# Design review of an antibody Fv against ribosomal protein eS12

The target is small ribosomal subunit protein eS12 from Caenorhabditis elegans.

Target sequence: MSDAGGDVQVAPAAVAQGPMDKEGALRAVLRAAHHADGLAKGLHETCKALDKREAHFCVLAENCDEPQYVKLVETLCAEHQIPLIKVADKKIIGEYCGLCKYDKEGKARKVVGCSSAVVTNWGNEEQGRAILTDYFASKN

Starting Fv, numbered sequentially along each chain: VH: EVQLVESGGGLVQPGGSLRLSCAASGFDFDDYNMNWVRQAPGKGLEWVSWIESIEDTTYYADSVKGRFTISRDNAKNSLSLQMNSLRDEDTAVYYCARTATDSDIHGMAVWGQGTTVTVSS VL: DIQMTQSPSSVSASVGDRVTITCRASQGIRIMVAWYQQKPGKAPKFLIYAAIWIKSGVPSRFSGSGSGTDFTLTISSLQPEDFATYYCLQTDEFPLTFGGGTKVEIK

In silico complex, binder last:
Amino acid sequence: MSDAGGDVQVAPAAVAQGPMDKEGALRAVLRAAHHADGLAKGLHETCKALDKREAHFCVLAENCDEPQYVKLVETLCAEHQIPLIKVADKKIIGEYCGLCKYDKEGKARKVVGCSSAVVTNWGNEEQGRAILTDYFASKN
Amino acid sequence: EVQLVESGGGLVQPGGSLRLSCAASGFDFDDYNMNWVRQAPGKGLEWVSWIESIEDTTYYADSVKGRFTISRDNAKNSLSLQMNSLRDEDTAVYYCARTATDSDIHGMAVWGQGTTVTVSS
Amino acid sequence: DIQMTQSPSSVSASVGDRVTITCRASQGIRIMVAWYQQKPGKAPKFLIYAAIWIKSGVPSRFSGSGSGTDFTLTISSLQPEDFATYYCLQTDEFPLTFGGGTKVEIK
């Protein structure tokens, strides 16, 4: 199920048997996008993804060190009509995007904070994608 | 309080070596990409080098490639610049600089006070 | 490498004047420009990020504009503490490159 010692790995056998909630959907989608090389992390990569019209949605941390950075990202997403989902803590995004080291047991150790990321490739996560797509549609 | 303090500057002859250090405090050093920037006397700013927060990706200005090595020790909250084969044109004040956020991989928002390197006689 | 051509190289101005400084990139860099203020003997101070975002604590008289290749820093009503040298920096591609600087001096 899980692979010891590679790149960032999908969590072993954690696929939910029942309805997946929004947070579980976000985790699953970000991990799938990471494996598909479909994450744009930070402002520079985000602007490139917007220019290429590859951005599907953005995840943004509410506890970013610079509140004006949060406002800039919100403005860019609104201008390009990119859906936005917020999370409380940049360490959550960091872990889901694979900005961490894994020990021999597969446990995330040194998680680096990530205040924003954009998904450019959904990867192979249909259930999570459907849930997030419904969430973004319901916010209208 | 966020602080960056450079050290290790001094007088060195052409062809010599120096190692600069930058001590970081007041923030989670592991979250941030780091830069070195220099300024020759009476001249403008010149970006020197950049290093990624936890991966060892690095970039250098063409003027220093092959001679300078940027490194970091996240356990000690320190950034370093090893400078070899120094030339007169490397004479400058050297600044370390941190990005504005963990997600701004290129910017230079927080600066130290600088350390002076003089390459001469 | 992307060249940043900054103009003017210096400007003489009085308190209350409107000052405009420009940077032109040798290729399109989207909004990926930063602006810095530097006073003699001091480290640069970050003012504006991504062409238009003003860092917290920077006075509202400072504004940025532009996208693509042409970028502007404007000081709407110059104050005594604004006499300094200003630099632009492109952050779109490595190597990162500064403009040549603009010295704002007392007339």

All structures and outcomes here are computed predictions, not measurements.

1. Heavy-chain D31Q + S103V ranks better than the starting design and becomes the current lead. Asp31 in CDR-H1 forms salt bridges with target Lys90 and Lys91. Gln31 gives these up, keeps a hydrogen bond to the target backbone at Gly113 and adds one at Val111. In CDR-H3, Val103 stays against target Tyr69 but lacks serine's hydrogen bonds to the backbone of target Ser115 and Ser116. This step alone cannot separate the two swaps.

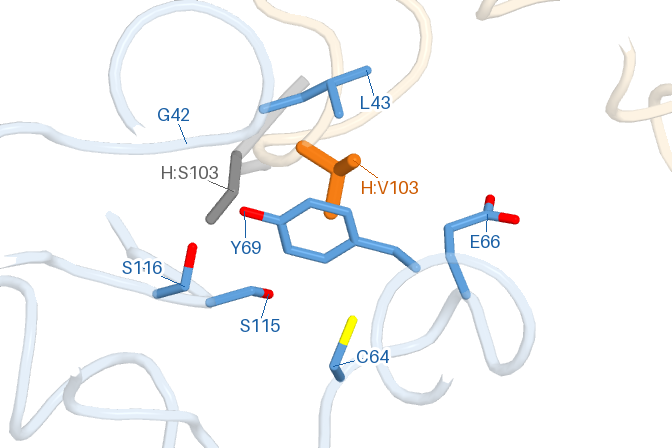
Heavy-chain S103V near target Leu43, Tyr69, Ser115 and Ser116, with the old side chain gray, the new one orange and target residues blue. Dashes in these pictures mark polar contacts in a single prediction; only those that persist from model to model count as bonds in the text.

2. Heavy-chain S53M + light-chain M32T ranks far worse, so the current lead stands. Heavy-chain Ser53 only grazes target Val112, while light-chain Met32 rests against target Leu43 and His44. The variant cannot be placed reliably on the target, so crowding from the new methionine and lost packing from the shorter threonine both remain guesses.

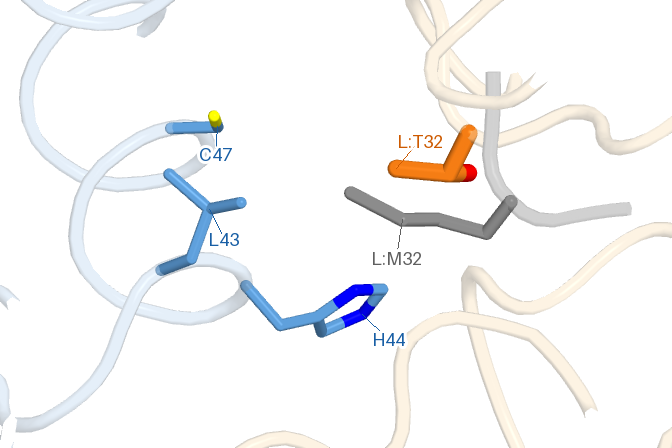
Light-chain M32T beside target Leu43, His44 and Cys47.

3. Light-chain W53L is expected to help slightly and is carried forward. Trp53 in CDR-L2 lies against target Gln68 and Leu72, whereas Leu53 meets Gln68 and Tyr69. A smaller hydrophobic side chain may settle more easily against this helix.

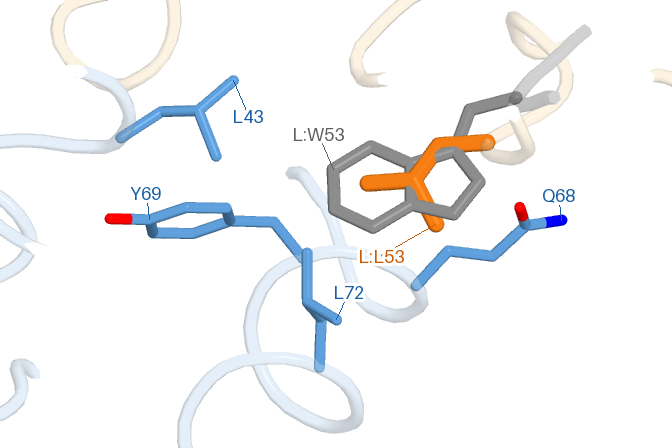
Light-chain W53L with target Leu43, Gln68, Tyr69 and Leu72.

4. Heavy-chain Q31D + T101L + D102E is predicted to be neutral and is not kept. Asp31 trades glutamine's hydrogen bonds for a salt bridge with target Lys91, and position 101 shifts its packing from target Glu66 to Tyr69. Glu102 retains the salt bridge with target Lys90 but loses the hydrogen bonds to Ser115. Gains and losses may cancel.

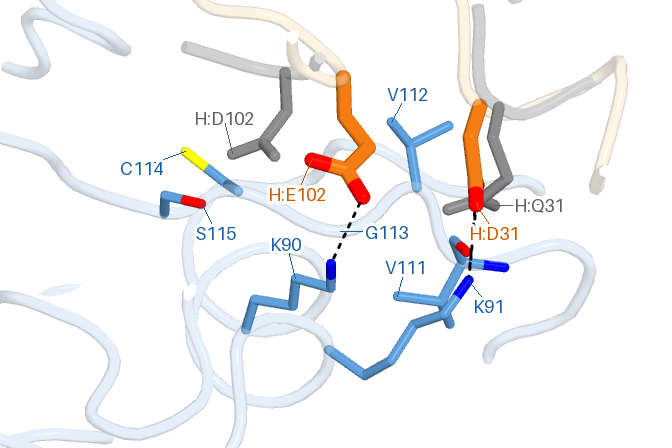
Heavy-chain Q31D + D102E near target Lys90, Lys91 and Val111 through Ser115.

5. Heavy-chain D30E underperforms in silico and is dropped. Asp30 hardly reaches the target, while the longer Glu30 forms a salt bridge with target Lys110. However, heavy-chain Gln31 loses its hydrogen bond to target Gly113, and heavy-chain Ile54 loses contact with target Cys100 and Lys101. The new charge pair probably costs more in neighbouring contacts than it supplies.

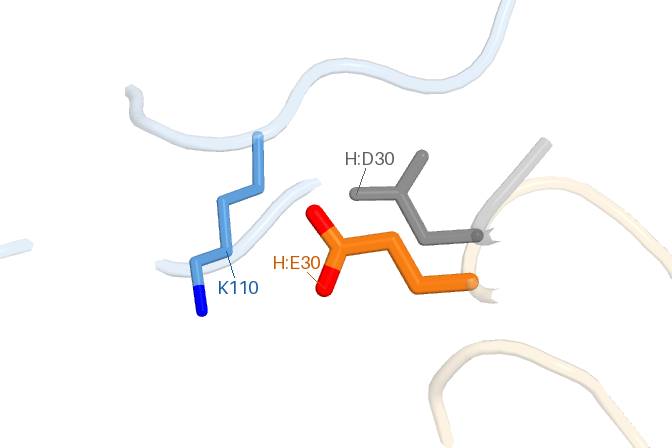
Heavy-chain D30E beside target Lys110.

6. On its own, heavy-chain Q31D is expected to reduce affinity, so Gln31 stays. Aspartate restores the salt bridges with target Lys90 and Lys91 but gives up the hydrogen bond to the Val111 backbone. Heavy-chain Ile54 also loses its hold on target Cys100, Lys101 and Val112. Glutamine's amide can donate hydrogen bonds, which seems to suit this loop more than pairing with flexible lysines does.

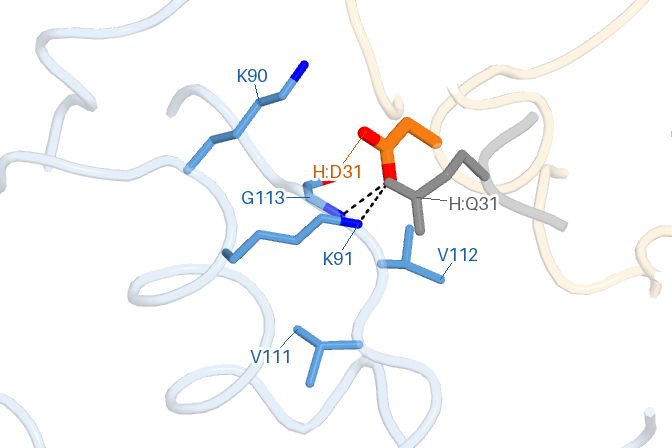
Heavy-chain Q31D with target Lys90, Lys91, Val111, Val112 and Gly113.

7. Light-chain I52Y ranks slightly worse and is set aside. Both side chains only brush target Gln68, so the aromatic ring finds nothing substantial to rest on. The contacts do not explain the small decline.

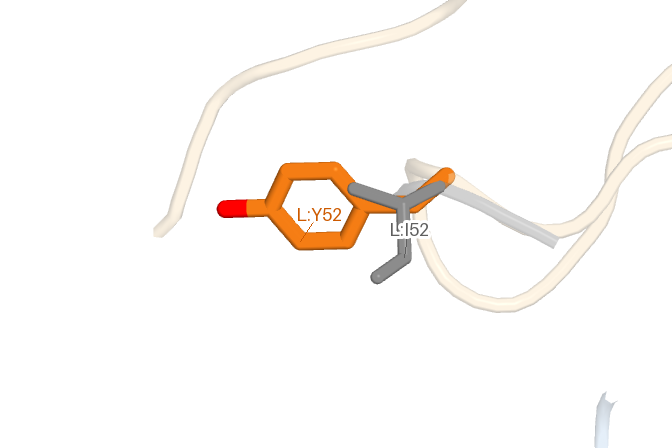
Light-chain I52Y, with no target residue near enough to draw.

8. Heavy-chain D102E + V103S + H106L outperforms the current lead in silico and replaces it. Glu102 keeps the salt bridge with target Lys90 while releasing Ser115. Position 103 leaves target Leu43 and Tyr69 to touch Cys114 and hydrogen-bond to the Gly113 backbone. Position 106 moves from target His44 onto the vacated Leu43 and Tyr69, a hydrophobic patch suited to leucine. The unchanged heavy-chain Asp104 gains packing against target Gly42 and Leu43, plus a hydrogen bond to the Leu43 backbone. CDR-H3 appears to reseat as a whole, and no single swap can take the credit.

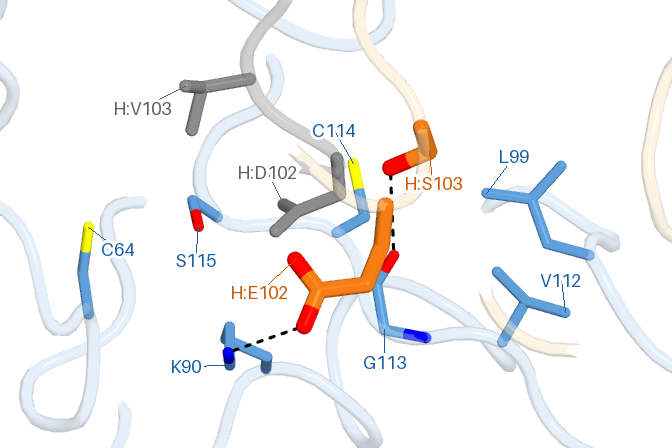
Heavy-chain D102E + V103S near target Lys90, Gly113, Cys114 and Ser115.

9. Heavy-chain Q31M + S103F + light-chain D92H is predicted to be deleterious and is discarded. Heavy-chain Met31 touches target Val112 but cannot reproduce glutamine's hydrogen bonds. Heavy-chain Phe103 lies against target Lys41 and Leu99 instead of Gly113 and Cys114. Light-chain His92 keeps a backbone hydrogen bond to target His44 but loses the one to Lys48. Any of these losses could contribute.

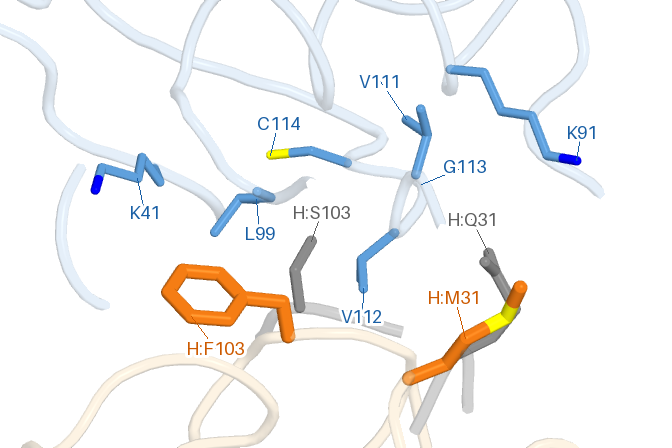
Heavy-chain Q31M + S103F with target Lys41, Leu99 and Val111 through Cys114.

10. Heavy-chain S103L + light-chain R30L ranks about level with the current lead and is not adopted. Heavy-chain Leu103 exchanges the hydrogen bond to target Gly113 for contact with Leu99, while still touching Cys114. Light-chain Leu30 covers target Cys47, Lys48 and Asp51 as arginine does, but sheds both the salt bridge with Asp51 and the repulsion from Lys48. These changes may offset each other.

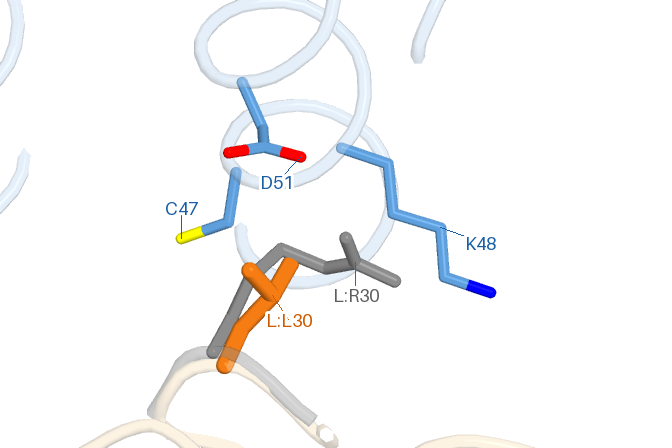
Light-chain R30L against target Cys47, Lys48 and Asp51.

11. Light-chain D92K is expected to hurt greatly and is rejected. The backbone of Asp92 in CDR-L3 hydrogen-bonds to target His44 and Lys48. Lys92 loses the Lys48 bond while gaining a salt bridge with target Asp51, and heavy-chain Ile54 loses packing against target Cys100 and Val112. A positive charge may be poorly tolerated so near target Lys48 and light-chain Arg30.

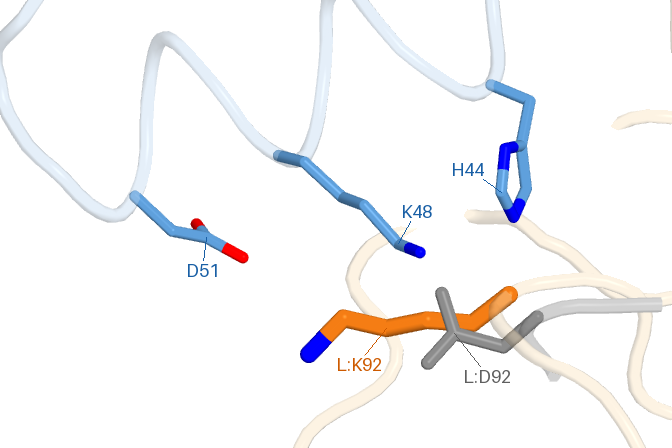
Light-chain D92K with target His44, Lys48 and Asp51.

12. Heavy-chain T99D + S103A + I105L is expected to enhance affinity, and all three swaps enter the current lead. Position 99 makes no lasting target contact before or after. Ala103 stays against target Cys114 without serine's hydrogen bond to Gly113, and Leu105 meets target His44 as isoleucine does. Light-chain Leu53 gains contact with target Tyr69. These modest changes leave the gain largely unexplained, though a better loop shape is possible.

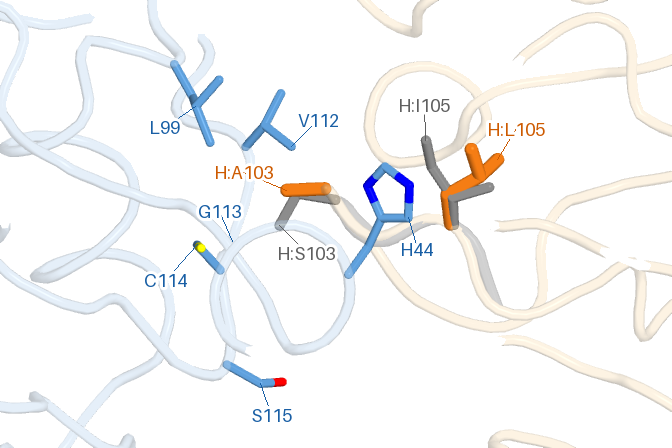
Heavy-chain S103A + I105L near target His44, Gly113 and Cys114.

13. Heavy-chain A103S + L105P + light-chain I54L ranks worse, leaving the current lead in place. Heavy-chain Ser103 regains its hydrogen bond to target Gly113. Heavy-chain Pro105 still touches target His44, although proline may constrain the loop. Light-chain position 54 loses its backbone hydrogen bond to target Gln68, and heavy-chain Ile54 loses its own to target Lys101. The cost cannot be assigned to one swap.

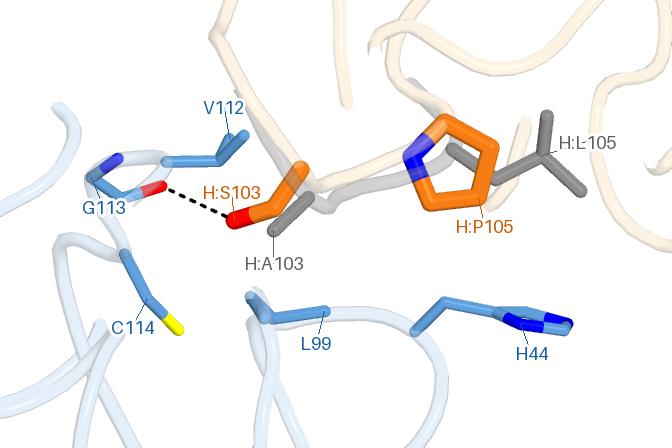
Heavy-chain A103S + L105P with target His44, Gly113 and Cys114.

14. Heavy-chain E102S + light-chain S56K leaves the ranking essentially unchanged and is not retained. Heavy-chain Ser102 replaces the salt bridge to target Lys90 with a hydrogen bond to the Gly113 backbone. Light-chain Ser56 only skims target Glu66, whereas Lys56 hydrogen-bonds to the backbone of target Asp65. Either the salt bridge matters little or the new bonds compensate.

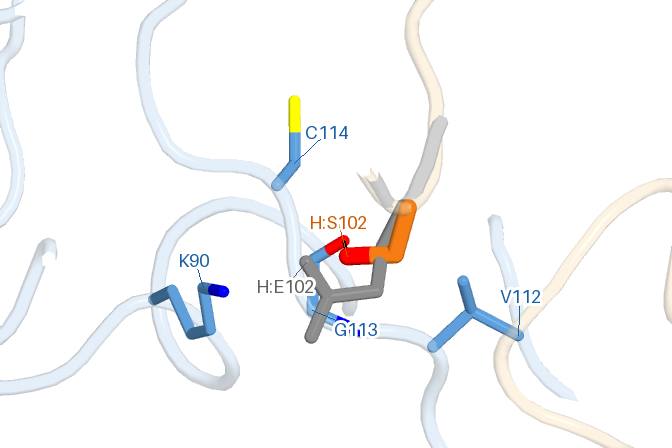
Heavy-chain E102S near target Lys90, Val112, Gly113 and Cys114.

15. Heavy-chain Q31D + A103S + light-chain I52M underperforms in silico and goes no further. Heavy-chain Asp31 abandons the target loop from Val111 to Gly113 for a salt bridge with Lys91, while heavy-chain Ser103 adds a hydrogen bond to target Gly113. Light-chain position 52 remains at the fringe of target Gln68 and Leu72. Step 6 makes the loss of glutamine a likely contributor.

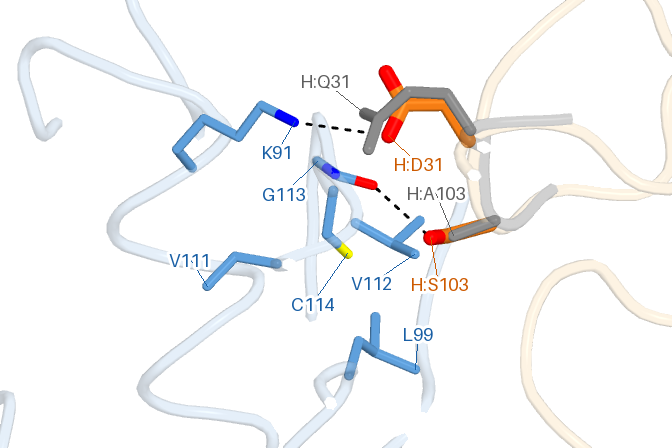
Heavy-chain Q31D + A103S with target Lys91 and Val111 through Cys114.

16. Heavy-chain E102D + light-chain I54Q + D92E is predicted to be deleterious and is not kept. Heavy-chain Asp102 preserves the salt bridge with target Lys90, and light-chain Gln54 preserves the backbone hydrogen bond to target Gln68. Light-chain Glu92 loses the backbone bond to target Lys48, as histidine and lysine do. Negative charge alone may therefore be insufficient there, though the other swaps could share the cost.

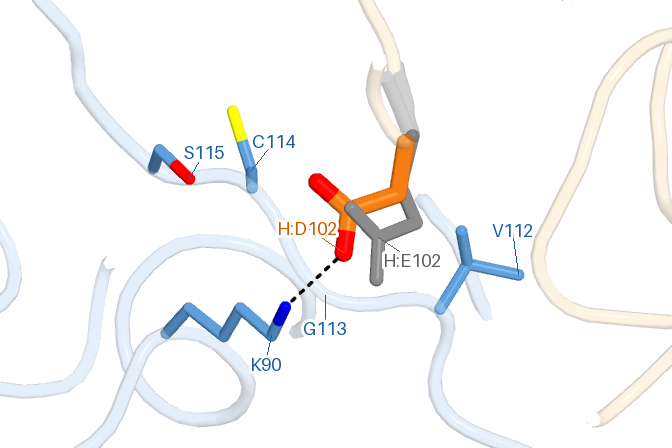
Heavy-chain E102D near target Lys90, Gly113 and Ser115.

The best design overall comes from step 12. It ranks far better than the start, and its interface is predicted with confidence. It carries heavy-chain D31Q + T99D + D102E + S103A + I105L + H106L and light-chain W53L.

Final Fv: VH: EVQLVESGGGLVQPGGSLRLSCAASGFDFDQYNMNWVRQAPGKGLEWVSWIESIEDTTYYADSVKGRFTISRDNAKNSLSLQMNSLRDEDTAVYYCARDATEADLLGMAVWGQGTTVTVSS VL: DIQMTQSPSSVSASVGDRVTITCRASQGIRIMVAWYQQKPGKAPKFLIYAAILIKSGVPSRFSGSGSGTDFTLTISSLQPEDFATYYCLQTDEFPLTFGGGTKVEIK

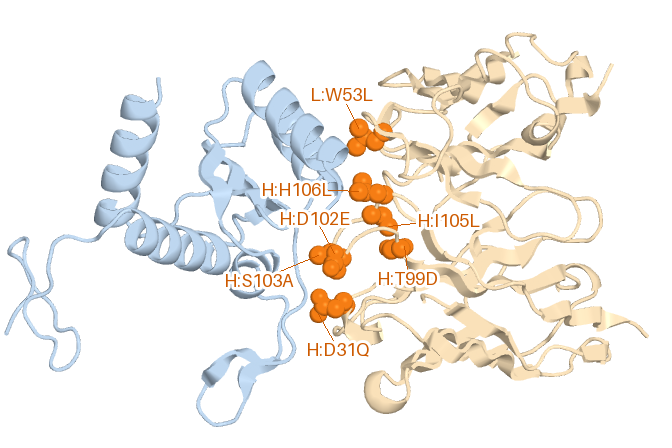
The whole final complex, with the target pale blue, the binder pale orange and side chains that differ from the start as orange spheres.

Along the target loop from Val111 to Cys114, the predictions favor backbone hydrogen bonds and close packing. Glutamine is preferred over aspartate at heavy-chain 31, with hydrophobic heavy-chain Ile54 against target Leu99, Cys100 and Val112.

In heavy-chain CDR-H3, the favored combination places acidic Glu102 by target Lys90, small Ala103 against target Cys114 and Asp104 at the backbone of target Leu43 and His44. Leucines at heavy-chain 105 and 106 cover target His44, Leu43 and Tyr69. These residues are supported only as a group, and positions 102 and 103 tolerate alternatives in some combinations.

On the light chain, the predictions favor Asp92 beside target His44 and Lys48, and slightly prefer leucine to tryptophan at position 53. The best model also retains light-chain Met32 against target His44, and salt bridges from light-chain Arg30 and Lys55 to target Asp51 and Glu66, respectively.

The predictions argue most strongly against lysine at light-chain 92 and the pairing of heavy-chain S53M + light-chain M32T. They also discourage adding salt bridges at the expense of backbone hydrogen bonds and packing: heavy-chain D30E, heavy-chain Q31D and light-chain D92K each gain charge pairing, yet each ranks worse on its own.